Biochemist: The target is a Dabb family protein from Bacillota.

Target sequence: MIVHNLLLKLQDRSSESIENTRKLLLSMGGRIEVIRDLKVFVDIRHAESSYDISLIAKFDSMDDFQTYLPHPVHVEIGNQLKSKLSAAANVCYEE

Starting minibinder: SYYRRLGRLLREGPDAYDRGFAEAVRALAALRRRGERSKRAQVRAVIRAFEANGLDLSELLSEEELEEYVDVLNRAFGDDPEAARYFRMQDF

Modelled complex:
Amino acid sequence: MIVHNLLLKLQDRSSESIENTRKLLLSMGGRIEVIRDLKVFVDIRHAESSYDISLIAKFDSMDDFQTYLPHPVHVEIGNQLKSKLSAAANVCYEE
Amino acid sequence: SYYRRLGRLLREGPDAYDRGFAEAVRALAALRRRGERSKRAQVRAVIRAFEANGLDLSELLSEEELEEYVDVLNRAFGDDPEAARYFRMQDF
Repeated sequence: MIVHNLLLKLQDRSSESIENTRKLLLSMGGRIEVIRDLKVFVDIRHAESSYDISLIAKFDSMDDFQTYLPHPVHVEIGNQLKSKLSAAANVCYEE
Repeated sequence: SYYRRLGRLLREGPDAYDRGFAEAVRALAALRRRGERSKRAQVRAVIRAFEANGLDLSELLSEEELEEYVDVLNRAFGDDPEAARYFRMQDF
């Protein structure tokens, strides 16, 4: 199982903006067939170093993850998201 | 599907892919500004952008698949084509 873990910090850190972004990310789940599992959580700590959103996406293989990256839905959502971010970090690992 | 083939291309040459991608979006925006609506002209512009970066999309995707890819790019970046200059596929 391949896991993609993404942390996002938004330019607009309001609760409304964070929730709208969470819903946008969750909308991929039924539209990108190679995503086996998708979870999107909101930070509750609010420390100075905290990010706002954690995305966890699971794939059956690296080939499926590589199919996800150029997928039209991912590209469309990724472009919408990019203009809203102040920072992002990612790690991809096997479980 | 053709997304899997694009994914393999991205894996093999991520920087070249990102450059070709950004150039393709900008070329489509330029055609749109000139009032060019021909799908054939748009497909050719995308192929040329990737070819300029050493990537041969015409060997990888059919005409129908290239037309679909053009529609994706126009939909995703039509309102702000300059955003593609900073879009990195691997950051998301």

Structural biologist: Every structure and binding effect here is predicted by computation, not measured in a laboratory.

Biochemist: What happens when the binder's Ala76 goes to Pro and Ala84 to His?

Structural biologist: The pair is predicted to weaken binding greatly, leaving no reliable pose. Ala76 lies against the target's Glu76 and hydrogen-bonds through its backbone to Asn79, while Ala84 has no stable contact. Proline may distort helix 4 there, though histidine could also contribute.

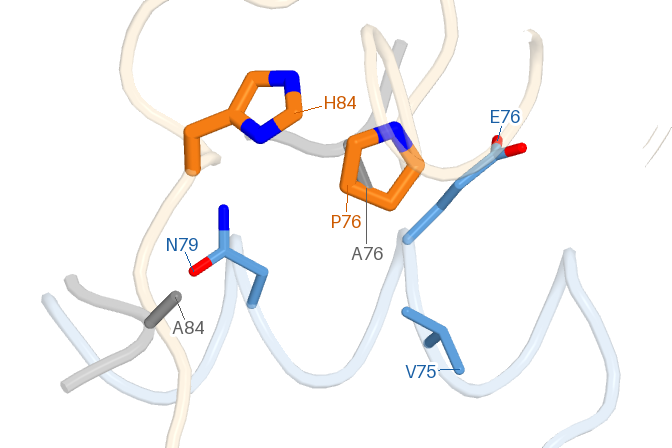
Ala76 to Pro and Ala84 to His, overlaid on the parent's pose near the target's Glu76 and Asn79, with old side chains gray, new ones orange and target residues blue. Dashes in these pictures mark polar contacts in a single prediction; the description keeps to bonds found in a majority of the models.

Biochemist: And Arg4 to Glu with Gly7 to Arg, in the binder's first helix?

Structural biologist: This scores far below the parent, with no trustworthy placement. Arg4 forms a salt bridge with the target's Asp64, which glutamate would probably repel. Gly7 grazes the target's Gln66 and Pro70, where arginine may not fit.

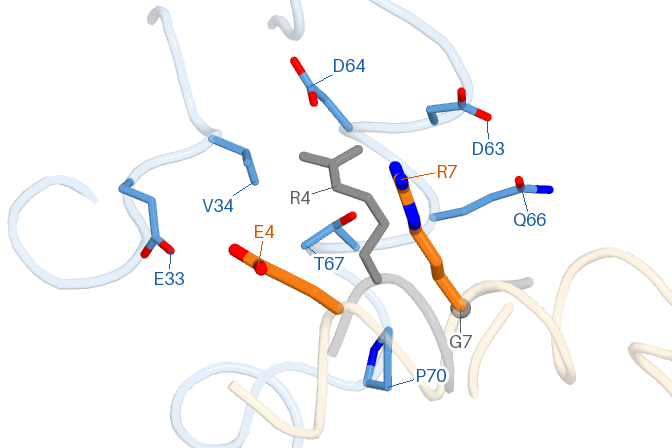
Arg4 to Glu and Gly7 to Arg near the target's Asp64, Gln66 and Pro70.

Biochemist: What about the binder's Arg75 to Lys and Phe77 to Tyr?

Structural biologist: Predicted binding is essentially unchanged. Lysine gives up arginine's salt bridge to the target's Glu76, while tyrosine keeps the ring against the target's Val75 and Asn79. That bridge seems dispensable.

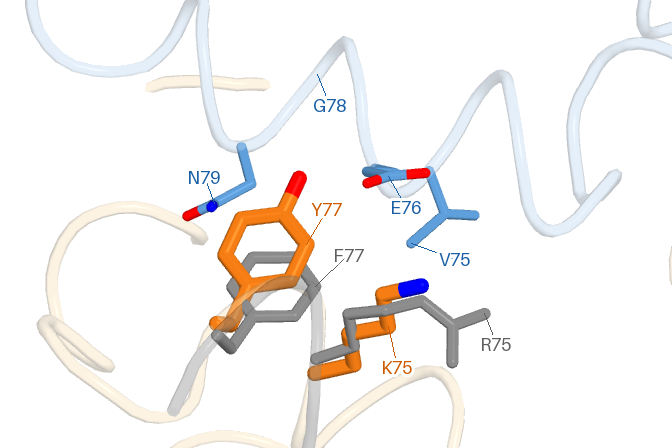
Arg75 to Lys and Phe77 to Tyr beside the target's Val75, Glu76 and Asn79.

Biochemist: Next, the binder's Arg11 to Leu and Phe92 to Asn?

Structural biologist: They are expected to hurt, and the pose becomes uncertain. Arg11 rests on the target's Gln66. The terminal Phe92 packs against the target's Lys82 and Leu85, with backbone hydrogen bonds to His4, Tyr68 and His74. Small, polar asparagine plausibly underfills that site.

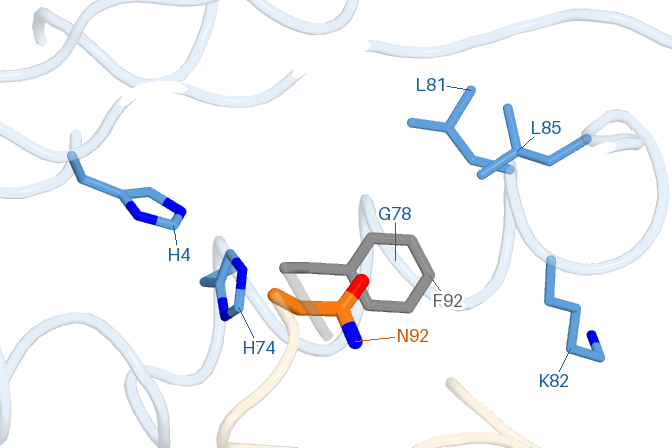
Phe92 to Asn among the target's His4, His74, Lys82 and Leu85.

Biochemist: How do the binder's Tyr3 to Trp and Ala76 to Asn fare?

Structural biologist: About level with the parent in predicted binding. Tryptophan keeps tyrosine's contacts with the target's His71 and Pro72 and adds Pro70; asparagine preserves alanine's contacts. The binder's Arg75 loses its salt bridge, so gains and losses may cancel.

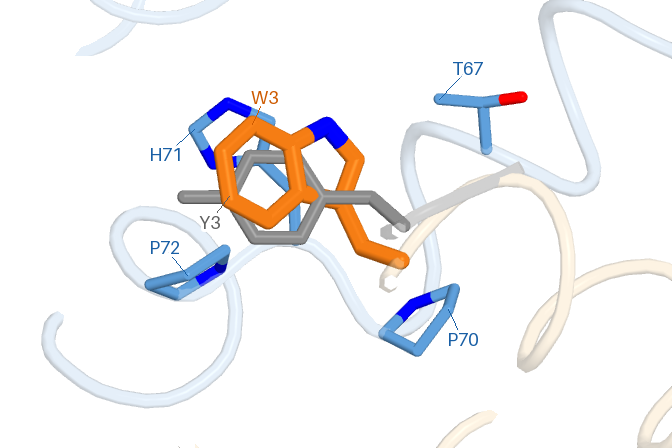
Tyr3 to Trp beside the target's Pro70, His71 and Pro72.

Biochemist: And the binder's Leu6 to Phe with Arg75 to Lys?

Structural biologist: The modelled interface deteriorates sharply, and no dependable pose emerges. Lys75 was tolerated in an earlier pairing, so suspicion falls on phenylalanine, perhaps too bulky where Leu6 meets the target's Pro70.

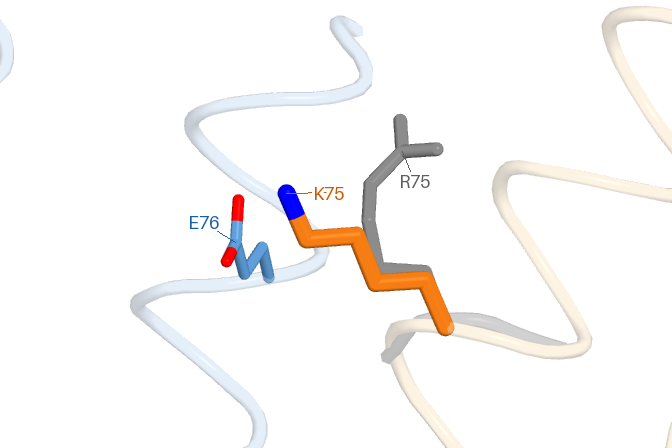
Arg75 to Lys beside the target's Glu76.

Biochemist: What follows from the binder's Arg4 to Gln and Phe77 to Asn?

Structural biologist: No appreciable change in predicted binding. Glutamine keeps contact with the target's Thr67 but loses the Asp64 bridge. Asparagine leaves the target's Val75 and only brushes Asn79. The contacts don't explain why these losses cost so little.

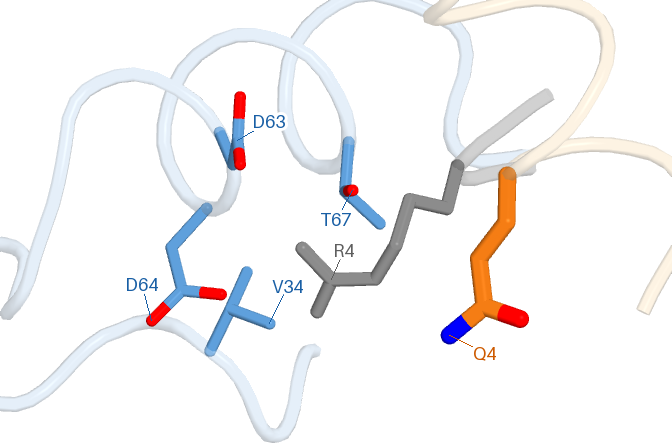
Arg4 to Gln near the target's Asp64 and Thr67.

Biochemist: Then the binder's Arg4 to Glu with Leu10 to Ala?

Structural biologist: That is a poorer predicted binder, without a convincing pose. Glutamate again brings negative charge toward the target's Asp64, and alanine would shorten Leu10's hydrophobic reach to the target's Leu69. Either could be responsible.

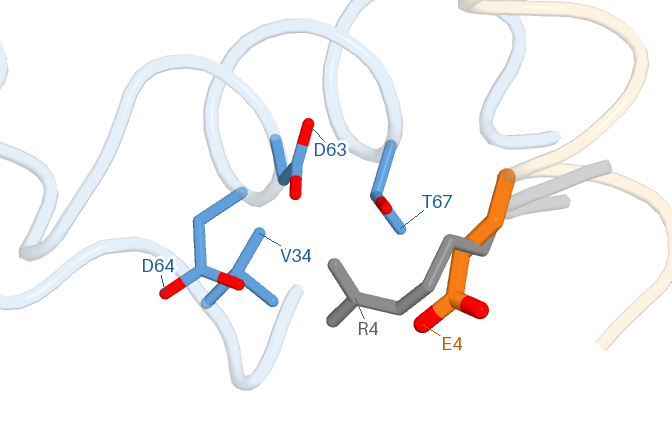
Arg4 to Glu near the target's Asp63 and Asp64.

Biochemist: And the binder's Arg4 to Lys with Phe77 to Glu?

Structural biologist: The prediction hardly moves. Lysine makes no salt bridge and just skims the target's Thr67, while glutamate loses the ring's packing on the target's Val75. The binder's Tyr3 and Val72 pick up contacts with those residues, respectively, possibly compensating.

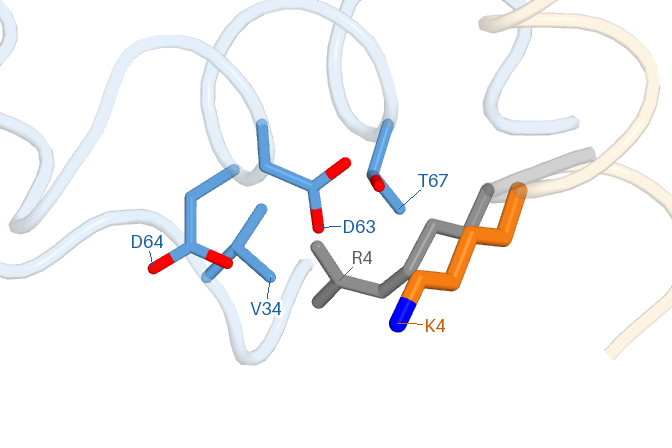
Arg4 to Lys near the target's Asp64 and Thr67.

Biochemist: What do the binder's Tyr3 to Ile and Arg11 to Ala do?

Structural biologist: They are predicted to strengthen binding greatly, and this becomes the parent. Isoleucine retains the target's His71 and Pro72 and adds Thr67 and Pro70, while alanine still touches Gln66. A compact branched side chain may seat the helix better, though removing the long arginine could matter as much.

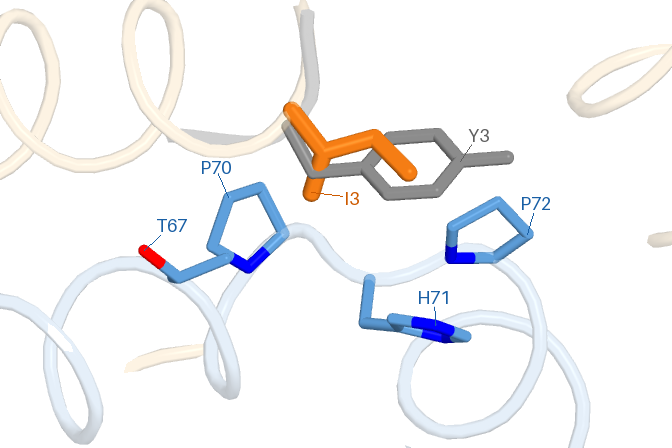
Tyr3 to Ile against the target's Thr67, Pro70, His71 and Pro72.

Biochemist: On that parent, Arg4 to Ala and Ala84 to Tyr?

Structural biologist: They are expected to hurt. The parent's Arg4 now bridges the target's Asp63 and Asp64 and hydrogen-bonds to Thr67. Alanine loses these bonds, and the binder's Arg8 loses its Asp63 bridge too. Tyrosine's glancing contact with the target's Asn79 and Lys82 apparently cannot compensate.

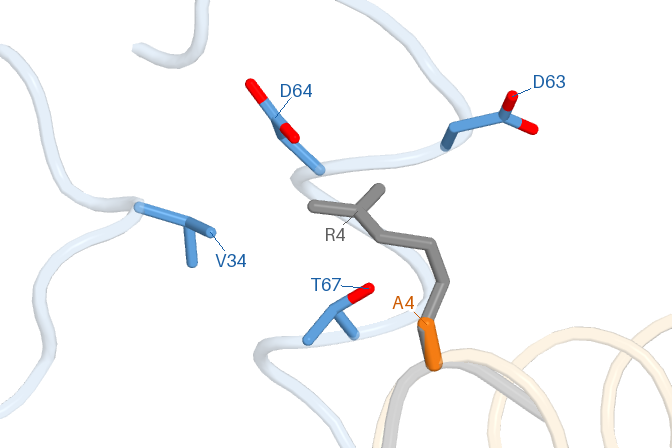
Arg4 to Ala near the target's Asp63, Asp64 and Thr67.

Biochemist: What of the binder's Leu6 to Val and Phe21 to Tyr?

Structural biologist: Predicted binding falls steeply. Valine still meets the target's Pro70, but the binder's Ile3 loses the target's His71. Tyrosine, in helix 2, loses phenylalanine's faint touch on the target's Val75. Valine's low helix propensity may matter, since these contact losses seem too modest.

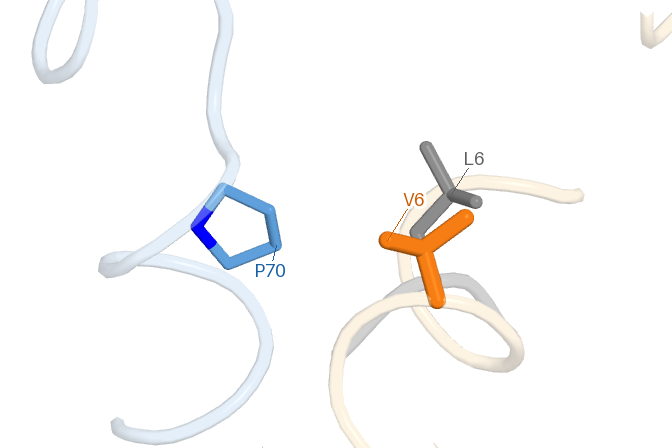
Leu6 to Val beside the target's Pro70.

Biochemist: And Ala83 to Gly with Tyr86 to Asn, in the binder's fifth helix?

Structural biologist: The modelled interface improves, so both carry forward. The backbone hydrogen bond to the target's Lys82 shifts from the binder's position 86 to Gly83, where alanine had no stable contact. The backbone may settle more comfortably, but that swap alone doesn't explain the gain.

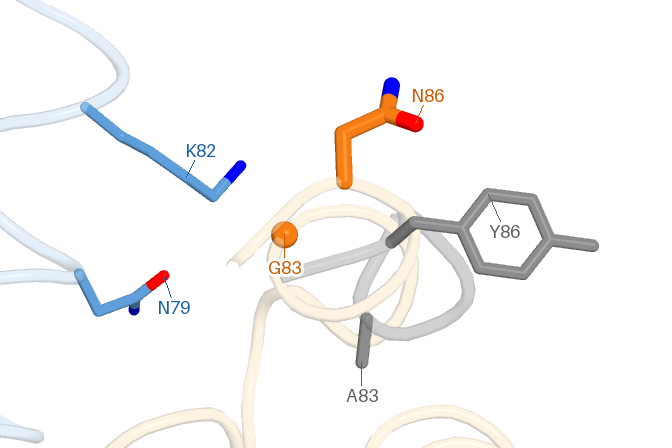
Ala83 to Gly and Tyr86 to Asn near the target's Asn79 and Lys82, with the old binder overlaid on the new pose.

Biochemist: How about the binder's Arg4 to Tyr and Ala11 to Thr?

Structural biologist: This variant is a much poorer predicted binder. Threonine adds a hydrogen bond to the target's Gln66, but tyrosine merely rests on the target's Asp63, losing both salt bridges and the Thr67 hydrogen bond. That acidic patch probably suits arginine better.

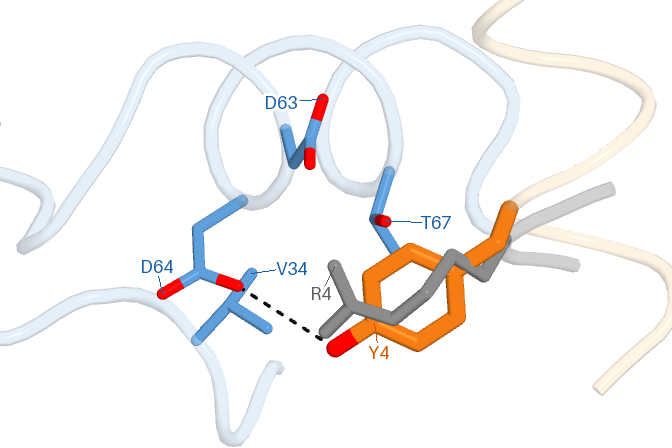
Arg4 to Tyr near the target's Asp63, Asp64 and Thr67.

Biochemist: And the binder's Gly7 to Arg with Gly83 to Ala?

Structural biologist: It scores far below the parent and has no credible pose. Gly7 sits close to the target's Gln66, Thr67 and Pro70. Earlier parents accommodated Ala83, so crowding by arginine is the likelier cause, although reverting Gly83 may contribute.

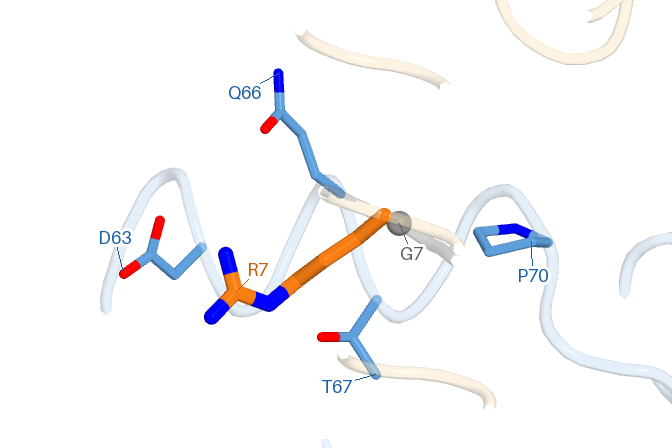
Gly7 to Arg near the target's Gln66, Thr67 and Pro70.

Biochemist: What comes of the binder's Glu82 to Asp and Phe92 to Trp?

Structural biologist: They are predicted to strengthen binding, giving a new parent. Tryptophan keeps the target's Lys82 and Leu85 and adds packing on Leu6, His74 and Gly78, though its backbone now bonds only to His4. Neither acidic side chain steadily touches the target, so the larger ring filling this site is the likely, unproven, explanation.

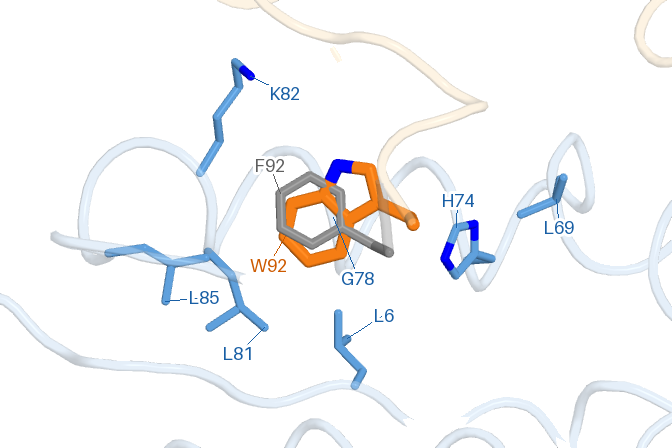
Phe92 to Trp among the target's Leu6, His74, Gly78, Lys82 and Leu85.

Biochemist: And Gly13 to His with Leu60 to Val, in the binder's loops?

Structural biologist: The modelled interface deteriorates. Neither position has a stable target contact before or after, and small shifts elsewhere offer no clear reason. The effect may come through the binder's own fold.

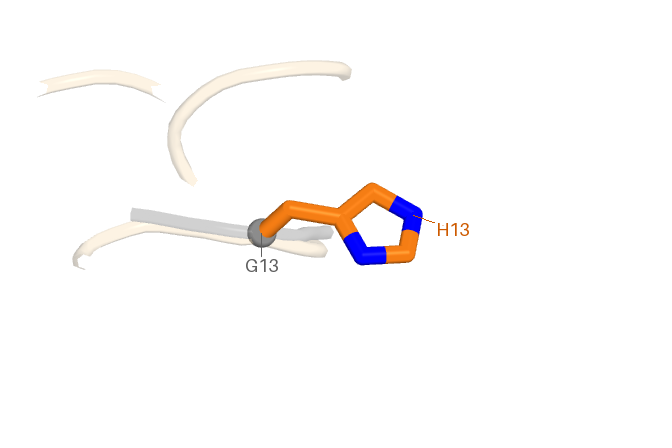
Gly13 to His, with no target residue close enough to draw.

Biochemist: Which design comes out best overall?

Structural biologist: The parent carrying Ile3, Ala11, Asp82, Gly83, Asn86 and Trp92. It is a far better predicted binder than the start, with a confidently modelled interface in which Asn86 supplies the backbone bond to the target's Lys82.

Final sequence: SYIRRLGRLLAEGPDAYDRGFAEAVRALAALRRRGERSKRAQVRAVIRAFEANGLDLSELLSEEELEEYVDVLNRAFGDDPDGARNFRMQDW

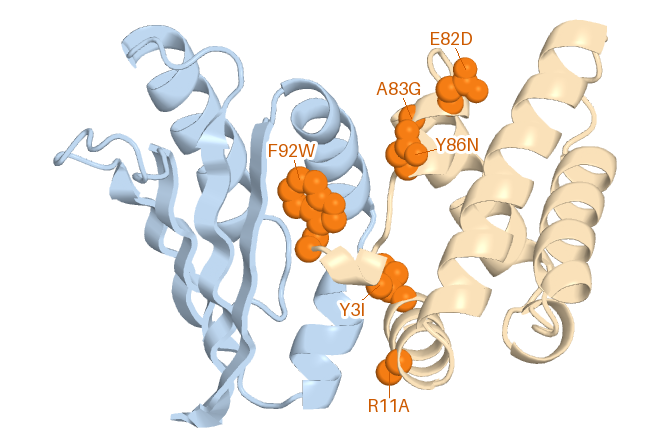
The final complex, with the target pale blue, the binder pale orange and side chains differing from the start as orange spheres.

Biochemist: So what does this target want from a binder?

Structural biologist: The predictions favor a first helix fitted closely to the target's stretch from Asp63 to Pro72. That means branched, hydrophobic Ile3, leucines at binder positions 6 and 10, and small Gly7 and Ala11. Arg4 and Arg8 meet the target's acidic patch, although the starting design tolerates glutamine or lysine at position 4.

At the binder's other end, they favor a large aromatic at position 92, ideally tryptophan, with Phe87 and Met89 packing nearby and a backbone bond to the target's Lys82. The binder's helix 4 covers the target's Pro72 to Asn79, but accepts varied side chains at positions 75 to 77.

They disfavor binder variants with glutamate, alanine or tyrosine at 4, phenylalanine or valine at 6, arginine at 7, proline at 76 or asparagine at 92. Every change comes paired with another, so each single-position preference remains an inference.